The target was the bacterial addiction module toxin RelE.

Target sequence: MRPQAELDIDEAYRWYEMQRDGLGDAFLQSVSDALERIKENPDGYQLIDGQKRRVLLHGFPYSLFFTIVDETVAVLGCFHASRNPTVWKKRR

Starting nanobody (VHH), numbered sequentially along the chain: EVQLVESGGGVVQPGGSLRLSCAASGFTFSDYFMSWVRQAPGKGPEWVSWITAYYGAKFYADSVKGRFTISRDNSKNTLYLQMNSLRPEDTALYYCARDVLIILLGGPGYSSQGTLVTVSS

A model of the two together, with the target as the first chain:
């Protein structure tokens, strides 16, 4: 079973590559940069719903949604800023 | 059970090349993003490269761009890292990882042994 957050990233990657060659690669770079920011200061991101936190991707209107449990960060999803909040609120 | 077994490390002179392999079992390899991570002596782990599951898109740390190439062979459940133009600062324990979007903050290494790369003249 594929992780849902990886599917979100694959979908966004494909969409951006369809818009312009290399744009999907830039999107992946922004994902990687966001993961490094979480790793450096995971508690520095405010809780937005229960135990969920959000980090904005630089240069793209997407956010990574994540939790921290027992010294482990788990990215639950990657969603466009205009998506209905119920979509990321359902992720576990 | 998920198993990842790395191989291909060794001692090489600066400017040399090595090809690392990661044999995967216990899961549907083609469904997962895969990564290479390295840990140099006295340093924390550093993501080297990762590759997406379906489209095969590849990310590289700036320190290895143009020198390293990640690839995967889903028919053999194997992940590869071709390392060219090796430098002394590439010396590290290299290991592969499945769950790219899970970050262990406590600092335990991955469960695999990894494969040691030493670049020395």
């Amino acid at each position: 079973m594929r992780p849902q957050a990886e599917l979100d990233i694959d979908e966004a990657y494909r969409w951006y590559e369809m818009q312009r060659d290399g744009l999907g690669d830039a999107f992946l770079q922004s994902v990687s940069d966001a993961l490094e920011r979480i790793k450096e200061n995971p508690d520095g991101y405010q809780l937005i719903d229960g135990q969920k936190r959000r980090v904005l991707l630089h240069g793209f209107p997407y956010s990574l949604f994540f939790t921290i449990v027992d010294e482990t960060v788990a990215v639950l999803g990657c969603f466009h800023a205009s998506r209905n909040p119920t979509v990321w609120k359902k992720r576990r | 059970e998920v198993q990842l077994v790395e191989s291909g490390g060794g001692v090489v002179q600066p400017g040399g090349s090595l090809r690392l392999s990661c044999a995967a079992s216990g899961f549907t390899f083609s469904d997962y993003f895969m990564s290479w991570v390295r840990q140099a002596p006295g340093k924390g782990p550093e993501w080297v490269s990762w590759i997406t599951a379906y489209y095969g898109a590849k990310f590289y740390a700036d320190s290895v761009k143009g020198r390293f190439t990640i690839s995967r062979d889903n028919s053999k459940n194997t992940l590869y890292l071709q390392m060219n133009s090796l430098r002394p600062e590439d010396t590290a324990l290299y290991y592969c990882a499945r769950d790219v979007l899970i970050i262990l903050l406590g600092g335990p290494g991955y469960s695999s042994q990894g494969t040691l790369v030493t670049v020395s003249s």

All structures and outcomes described here were predicted computationally, and none was measured experimentally.

## Mutant 1: Phe33→Lys

Against the target, the Phe33→Lys mutant was predicted to perform far worse than the starting design, which served as the first baseline. Binder Phe33 had rested against target Glu6, Ile9 and Asp10, with a backbone hydrogen bond to Glu6. The mutant could not be placed reliably, suggesting that a positive charge near these acidic residues was no substitute for the ring.

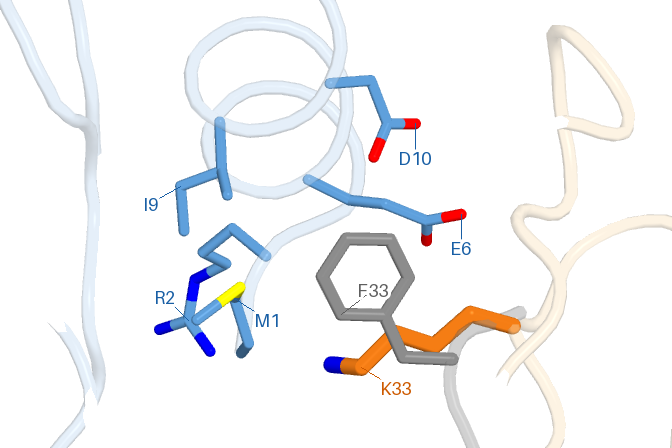
Phe33→Lys, with the old side chain in gray, the new one in orange, and target Met1, Arg2, Glu6, Ile9 and Asp10 in blue. Only one of the repeated predictions is pictured each time, with dashes for its possible hydrogen bonds; a bond that most other predictions lack is treated as absent in the text.

## Mutant 2: Asp31→Gly/Ala53→Gly

Introduced into the baseline, Asp31→Gly/Ala53→Gly produced a large loss in predicted binding. Binder Asp31 had contacted target Arg2 and formed a backbone hydrogen bond with it, while binder Ala53 only grazed target Arg2 and Asp10. No dependable complex emerged. Two glycines may have loosened the binding loops, but their effects were not separated.

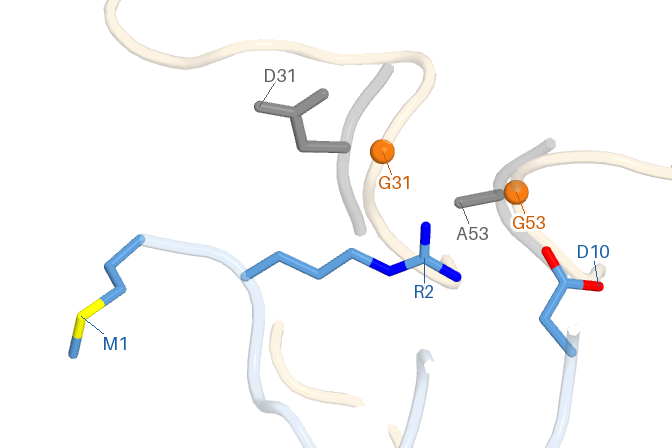
Asp31→Gly/Ala53→Gly with target Met1, Arg2 and Asp10.

## Mutant 3: Phe33→Arg/Ala57→Leu

When the binder took on Phe33→Arg/Ala57→Leu, modelled binding fell sharply. The pair removed the ring that lay against target Ile9 and enlarged a small residue touching target Tyr13. The resulting binding mode was uncertain, and either mutation could have been responsible.

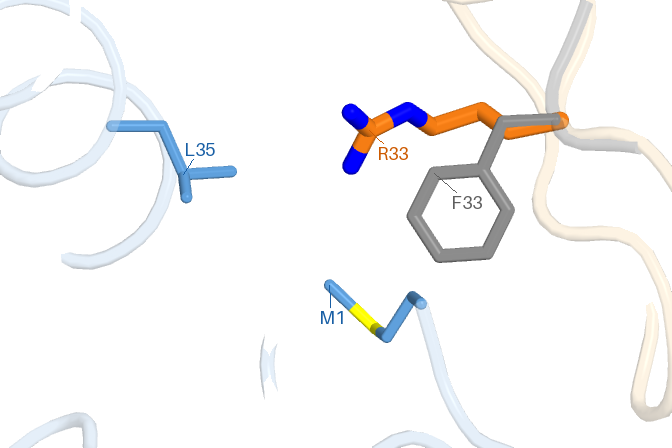
Phe33→Arg with target Met1 and Leu35, the previous binder superimposed on the new pose.

## Mutant 4: Phe33→Tyr/Leu101→Val

Phe33→Tyr/Leu101→Val greatly weakened the predicted interaction. Binder Leu101 had nestled among target Ala5, Glu6, Ile9, Leu35 and Val75, pairing backbones with Val75. Valine may have underfilled this largely nonpolar site, or the added hydroxyl at binder position 33 may have fitted poorly. No trustworthy pose was available to distinguish these explanations.

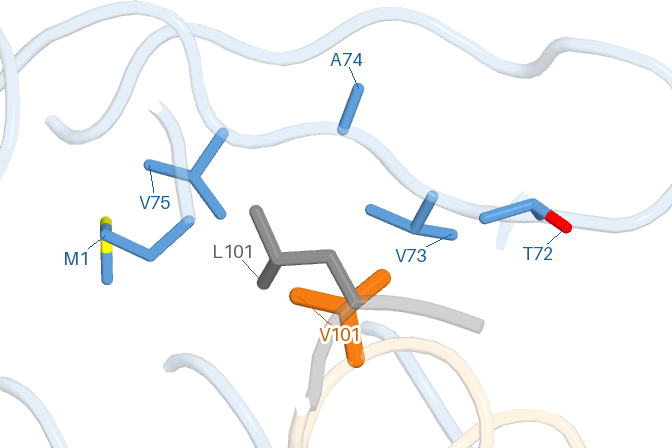
Leu101→Val with target Met1 and Thr72 to Val75, the previous binder superimposed on the new pose.

## Mutant 5: Tyr54→Leu

The Tyr54→Leu mutant was predicted to perform better than the baseline and was carried forward. Binder Tyr54 had only brushed target Arg2 and Asp10, whereas leucine sat against Asp10 and made a backbone hydrogen bond to it. The smaller side chain probably let the loop settle closer to the target helix.

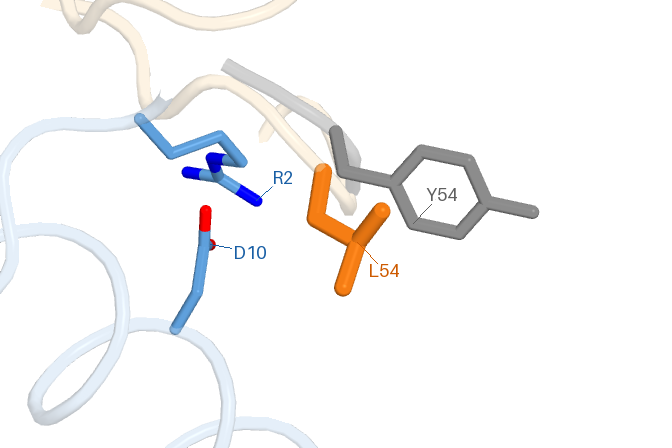
Tyr54→Leu with target Arg2 and Asp10.

## Mutant 6: Leu104→His

Added to the new baseline, Leu104→His produced a gain in predicted binding and was retained. Binder Leu104 had touched target Leu35, while histidine instead hydrogen-bonded to Thr72 on a target strand. A polar side chain plausibly suited that hydroxyl-bearing neighbour. Elsewhere, binder Trp50 gained contact with target Val31.

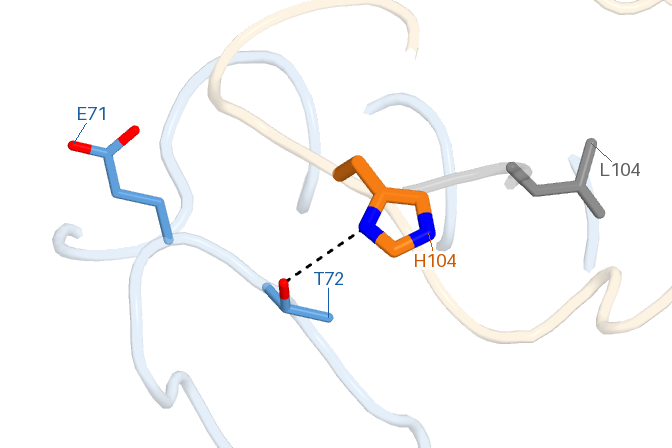
Leu104→His with target Glu71 and Thr72, the previous binder superimposed on the new pose.

## Mutant 7: Phe33→His

With Phe33→His, the result was a severe loss of computed binding. The mutant had no well-defined position on the target. Histidine is aromatic but smaller and more polar than phenylalanine, so the surface formed by target Glu6, Ile9 and Asp10 appeared to favor a fully nonpolar ring.

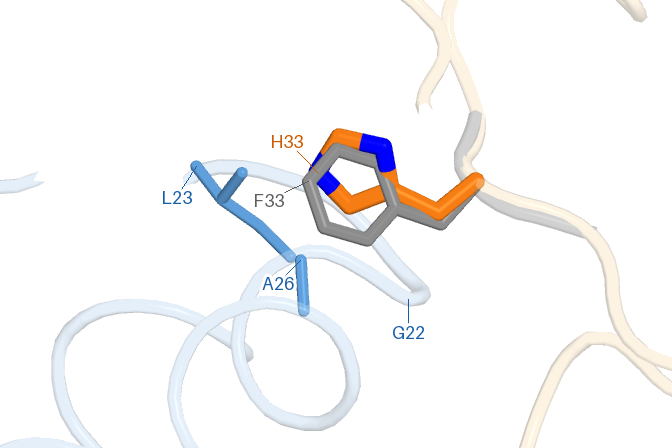
Phe33→His with target Gly22, Leu23 and Ala26, the previous binder superimposed on the new pose.

## Mutant 8: Trp50→Ser

Trp50→Ser weakened the modelled interaction drastically. Binder Trp50 had covered Leu28, Val31 and Ser32 on a target helix. Serine was probably too small and polar to shield this mostly hydrophobic patch, and no credible arrangement of the complex was obtained.

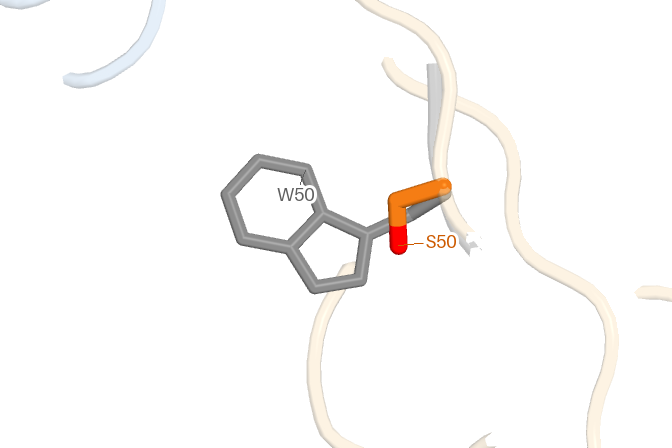
Trp50→Ser, the previous binder superimposed on the new pose, with no target residue near enough to draw.

## Mutant 9: Ala53→Asn

The Ala53→Asn mutant performed far worse than the baseline in the predictions. Binder Ala53 had by now formed a backbone hydrogen bond to target Asp10, whereas asparagine merely skimmed target Arg2, Glu6 and Asp10. The binder also lost its Asp31 salt bridge to target Arg2, its Phe33 contact with target Asp10 and its Pro45 backbone hydrogen bond to target Lys39. The larger residue may have pushed the loop away.

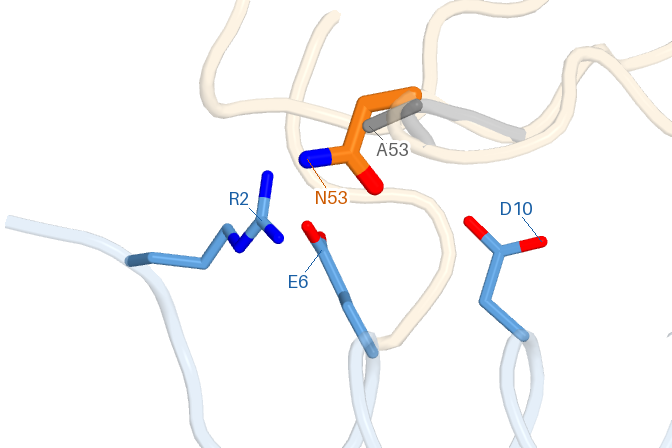
Ala53→Asn with target Arg2, Glu6 and Asp10.

## Mutant 10: Thr52→Ala/Ala53→Lys

Introduced together, Thr52→Ala/Ala53→Lys produced a large drop in predicted binding. Binder Thr52 had touched target Asp10 and Leu28 and, like its neighbour Ala53, hydrogen-bonded to Asp10. The mutant's placement was unresolved. Loss of the hydroxyl and added bulk at position 53 could both have contributed.

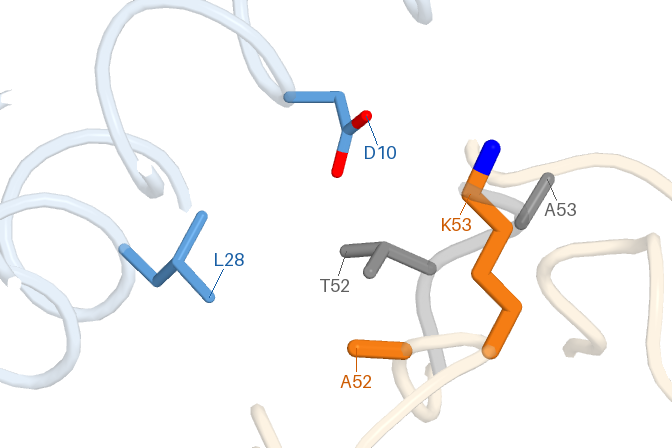
Thr52→Ala/Ala53→Lys with target Asp10 and Leu28.

## Mutant 11: Leu105→His

When the binder took on Leu105→His, predicted binding became much poorer. Binder Leu105 had lain against target Pro42, Glu71 and Val73, with a main-chain hydrogen bond to the Glu71 backbone. No convincing pose remained, perhaps because histidine was too polar for the proline and valine surface.

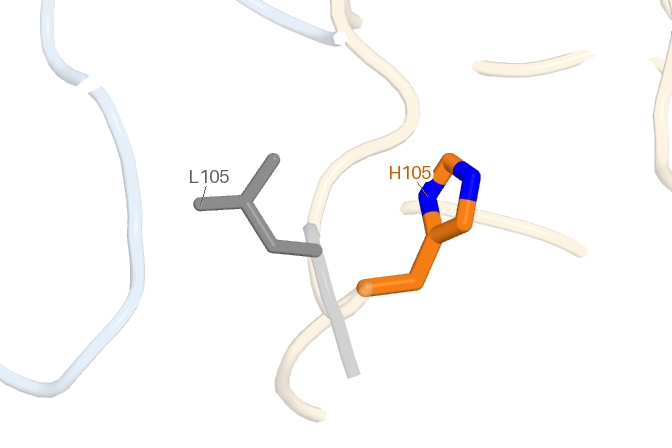
Leu105→His, the previous binder superimposed on the new pose, with no target residue near enough to draw.

## Mutant 12: Phe33→Lys

Phe33→Lys, now in a binder carrying Leu54 and His104, again greatly weakened the predicted interaction. The complex could not be modelled with confidence. The two retained mutations apparently did not make up for removing the ring from target Glu6, Ile9 and Asp10.

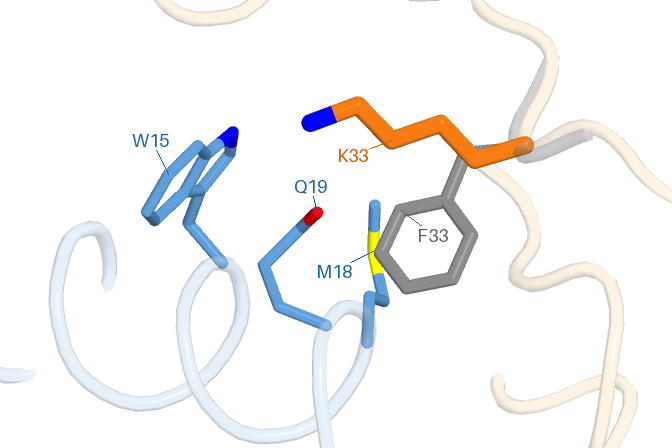
Phe33→Lys with target Trp15, Met18 and Gln19, the previous binder superimposed on the new pose.

## Mutant 13: Asp99→Gly

The Asp99→Gly mutant was predicted to perform worse than the baseline. Both residues made only marginal contact with target Glu6, so direct contacts did not explain the decline. Binder Asp31 lost its salt bridge to target Arg2, and binder Trp50 its contact with target Val31, possibly because glycine made the loop more mobile and altered the wider fit.

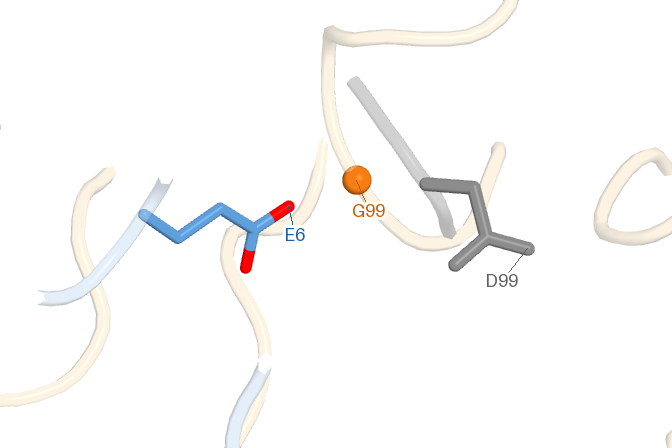
Asp99→Gly with target Glu6.

## Mutant 14: Ala57→Tyr/Leu105→His

Placed in the baseline, Ala57→Tyr/Leu105→His produced a large loss in computed binding. Binder Tyr57 hydrogen-bonded to target Asp10 and touched target Tyr13 and Leu28, but binder His105 kept no stable contact. The binder shifted, gaining contacts through its Trp47, Trp50 and Thr52 while losing the salt bridge to target Arg2 and the hydrogen bond to target Met1. Leu105→His had been very damaging alone, so the tyrosine's contribution remained unclear.

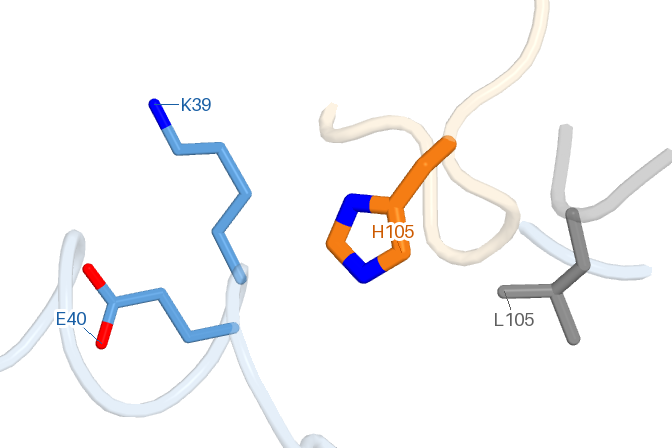
Leu105→His with target Lys39 and Glu40, the previous binder superimposed on the new pose.

## Mutant 15: Ala57→Gly/Leu105→Ile

With Ala57→Gly/Leu105→Ile, the result was an improvement in predicted binding, and both mutations joined the baseline. Binder Ile105 preserved leucine's contacts, while Gly57 only grazed target Tyr13 and Leu28. Binder Tyr55 gained contact with target Glu11, although binder Leu54 lost its packing against target Asp10 and binder Pro45 its hydrogen bond to target Lys39. Glycine may have let its loop resettle, or isoleucine may have fitted more snugly, but neither was tested alone.

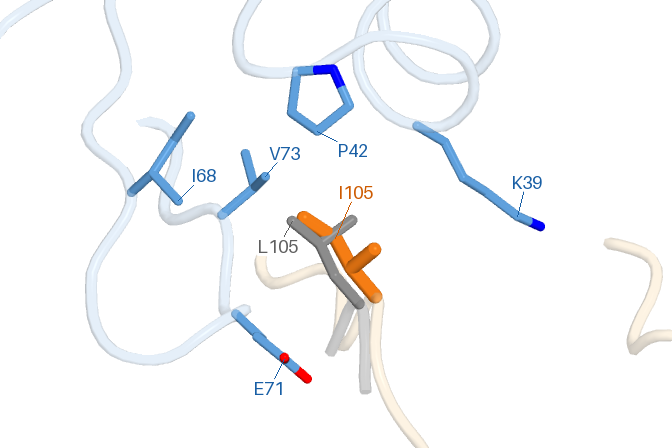
Leu105→Ile with target Lys39, Pro42, Ile68, Glu71 and Val73.

## Mutant 16: Leu54→Asp

Leu54→Asp severely weakened the modelled interaction. In this baseline, binder Leu54 leaned on target Arg2 and made a backbone hydrogen bond to target Asp10. Aspartate held no lasting contact, binder Thr52 parted from target Asp10, and binder Asp31 lost its salt bridge. Repulsion from target Asp10 was a likely cause.

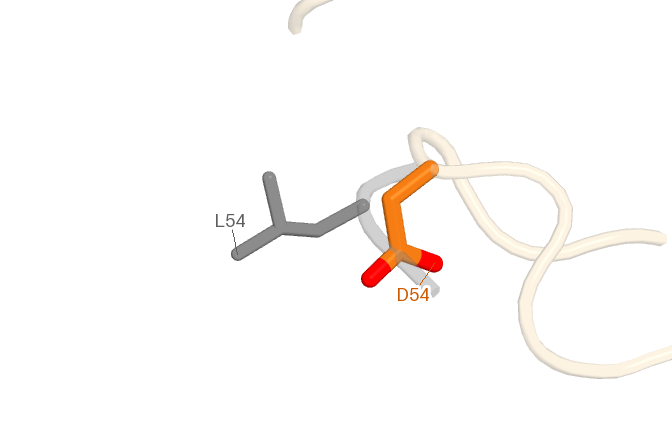
Leu54→Asp, the previous binder superimposed on the new pose, with no target residue near enough to draw.

## Mutant 17: Ile105→Tyr

The Ile105→Tyr mutant was predicted to perform on par with the baseline and was not retained. Tyrosine kept the contacts with target Pro42, Glu71 and Val73, including the backbone hydrogen bond. Since leucine, isoleucine and tyrosine were accommodated and histidine was not, nonpolar surface seemed to matter more than exact shape.

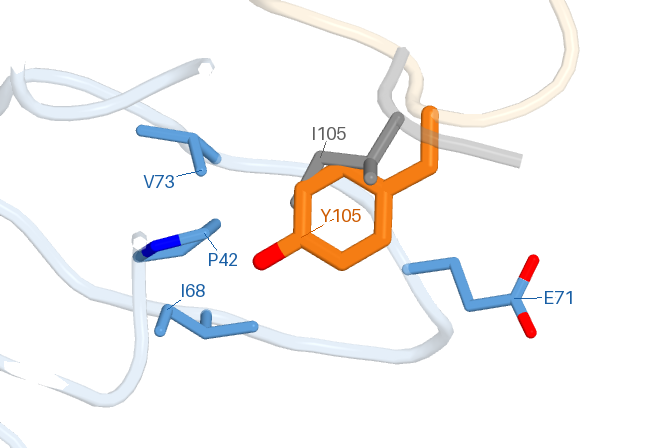
Ile105→Tyr with target Pro42, Ile68, Glu71 and Val73.

## Mutant 18: Ser30→Glu

Introduced into the baseline, Ser30→Glu produced essentially no change in predicted binding and was not kept. Binder Ser30 had scarcely reached target Arg2, whereas glutamate formed a backbone hydrogen bond to it. That gain may have been offset by loss of the hydrogen bond from binder Tyr32 to the backbone of target Met1.

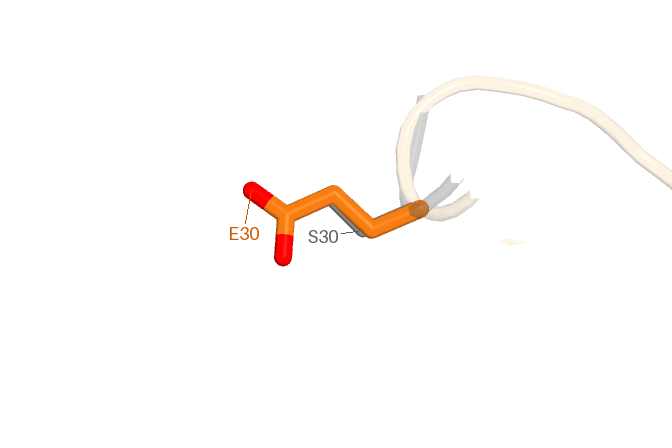
Ser30→Glu, with no target residue near enough to draw.

## Mutant 19: Asp99→Arg

When the binder took on Asp99→Arg, computed binding stayed about the same, and the baseline was unchanged. Binder Asp99 had sat near the similarly charged target Glu6. Arginine removed that pairing but made only glancing contact with Glu6, suggesting that charge at this position mattered little.

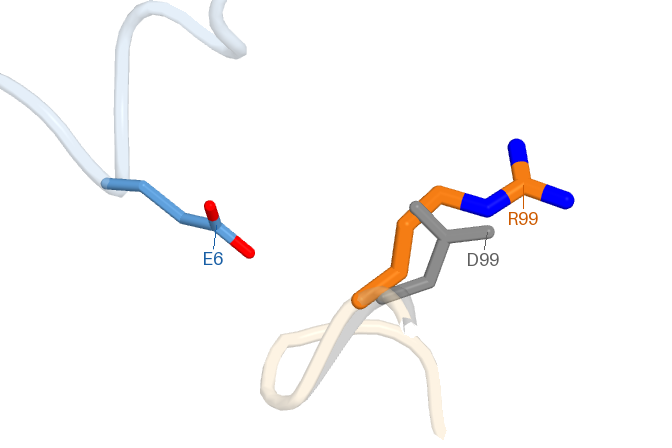
Asp99→Arg with target Glu6.

## Final design and target preferences

The best design was mutant 15, which carried Tyr54→Leu/Ala57→Gly/Leu104→His/Leu105→Ile. It was predicted to bind far better than the starting design, through a confidently modelled interface.

Final sequence: EVQLVESGGGVVQPGGSLRLSCAASGFTFSDYFMSWVRQAPGKGPEWVSWITALYGGKFYADSVKGRFTISRDNSKNTLYLQMNSLRPEDTALYYCARDVLIIHIGGPGYSSQGTLVTVSS

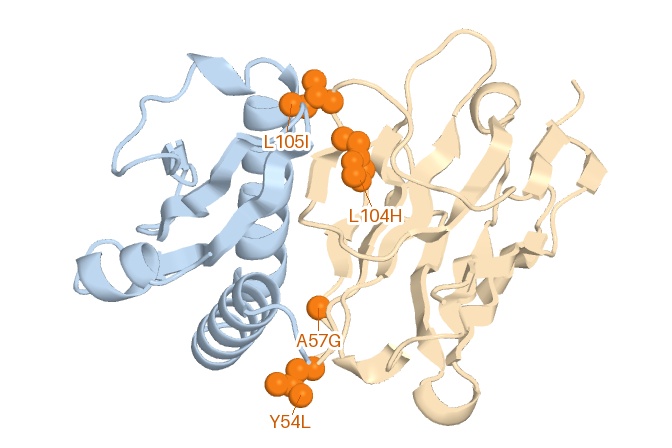
The final complex, with the target in pale blue, the binder in pale orange and the side chains that differ from the start as orange spheres.

Against the target helices, the predictions favored large hydrophobic rings: binder Phe33 on target Glu6, Ile9 and Asp10, and binder Trp50 on target Leu28, Val31 and Ser32. They also favored a close-fitting loop at binder positions 52 to 55 that hydrogen-bonded to target Asp10, with a small alanine at 53 and leucine at 54. The salt bridge from binder Asp31 to target Arg2 was lost in several poorer mutants and appeared worth preserving.

Along target Glu71 to Val75, the favored arrangement paired backbones through binder Leu101, Ile103 and Ile105, whose side chains covered largely nonpolar surface, although position 101 was never varied alone and 103 never at all. Binder position 105 accepted leucine, isoleucine or tyrosine, while 104 did better with a histidine that hydrogen-bonded to target Thr72.

In the binder, the predictions disfavored lysine or histidine at 33, serine at 50, added bulk at 53, negative charge at 54, glycine at 99 and histidine at 105. Complementary charges at positions 30 and 99 brought no predicted benefit.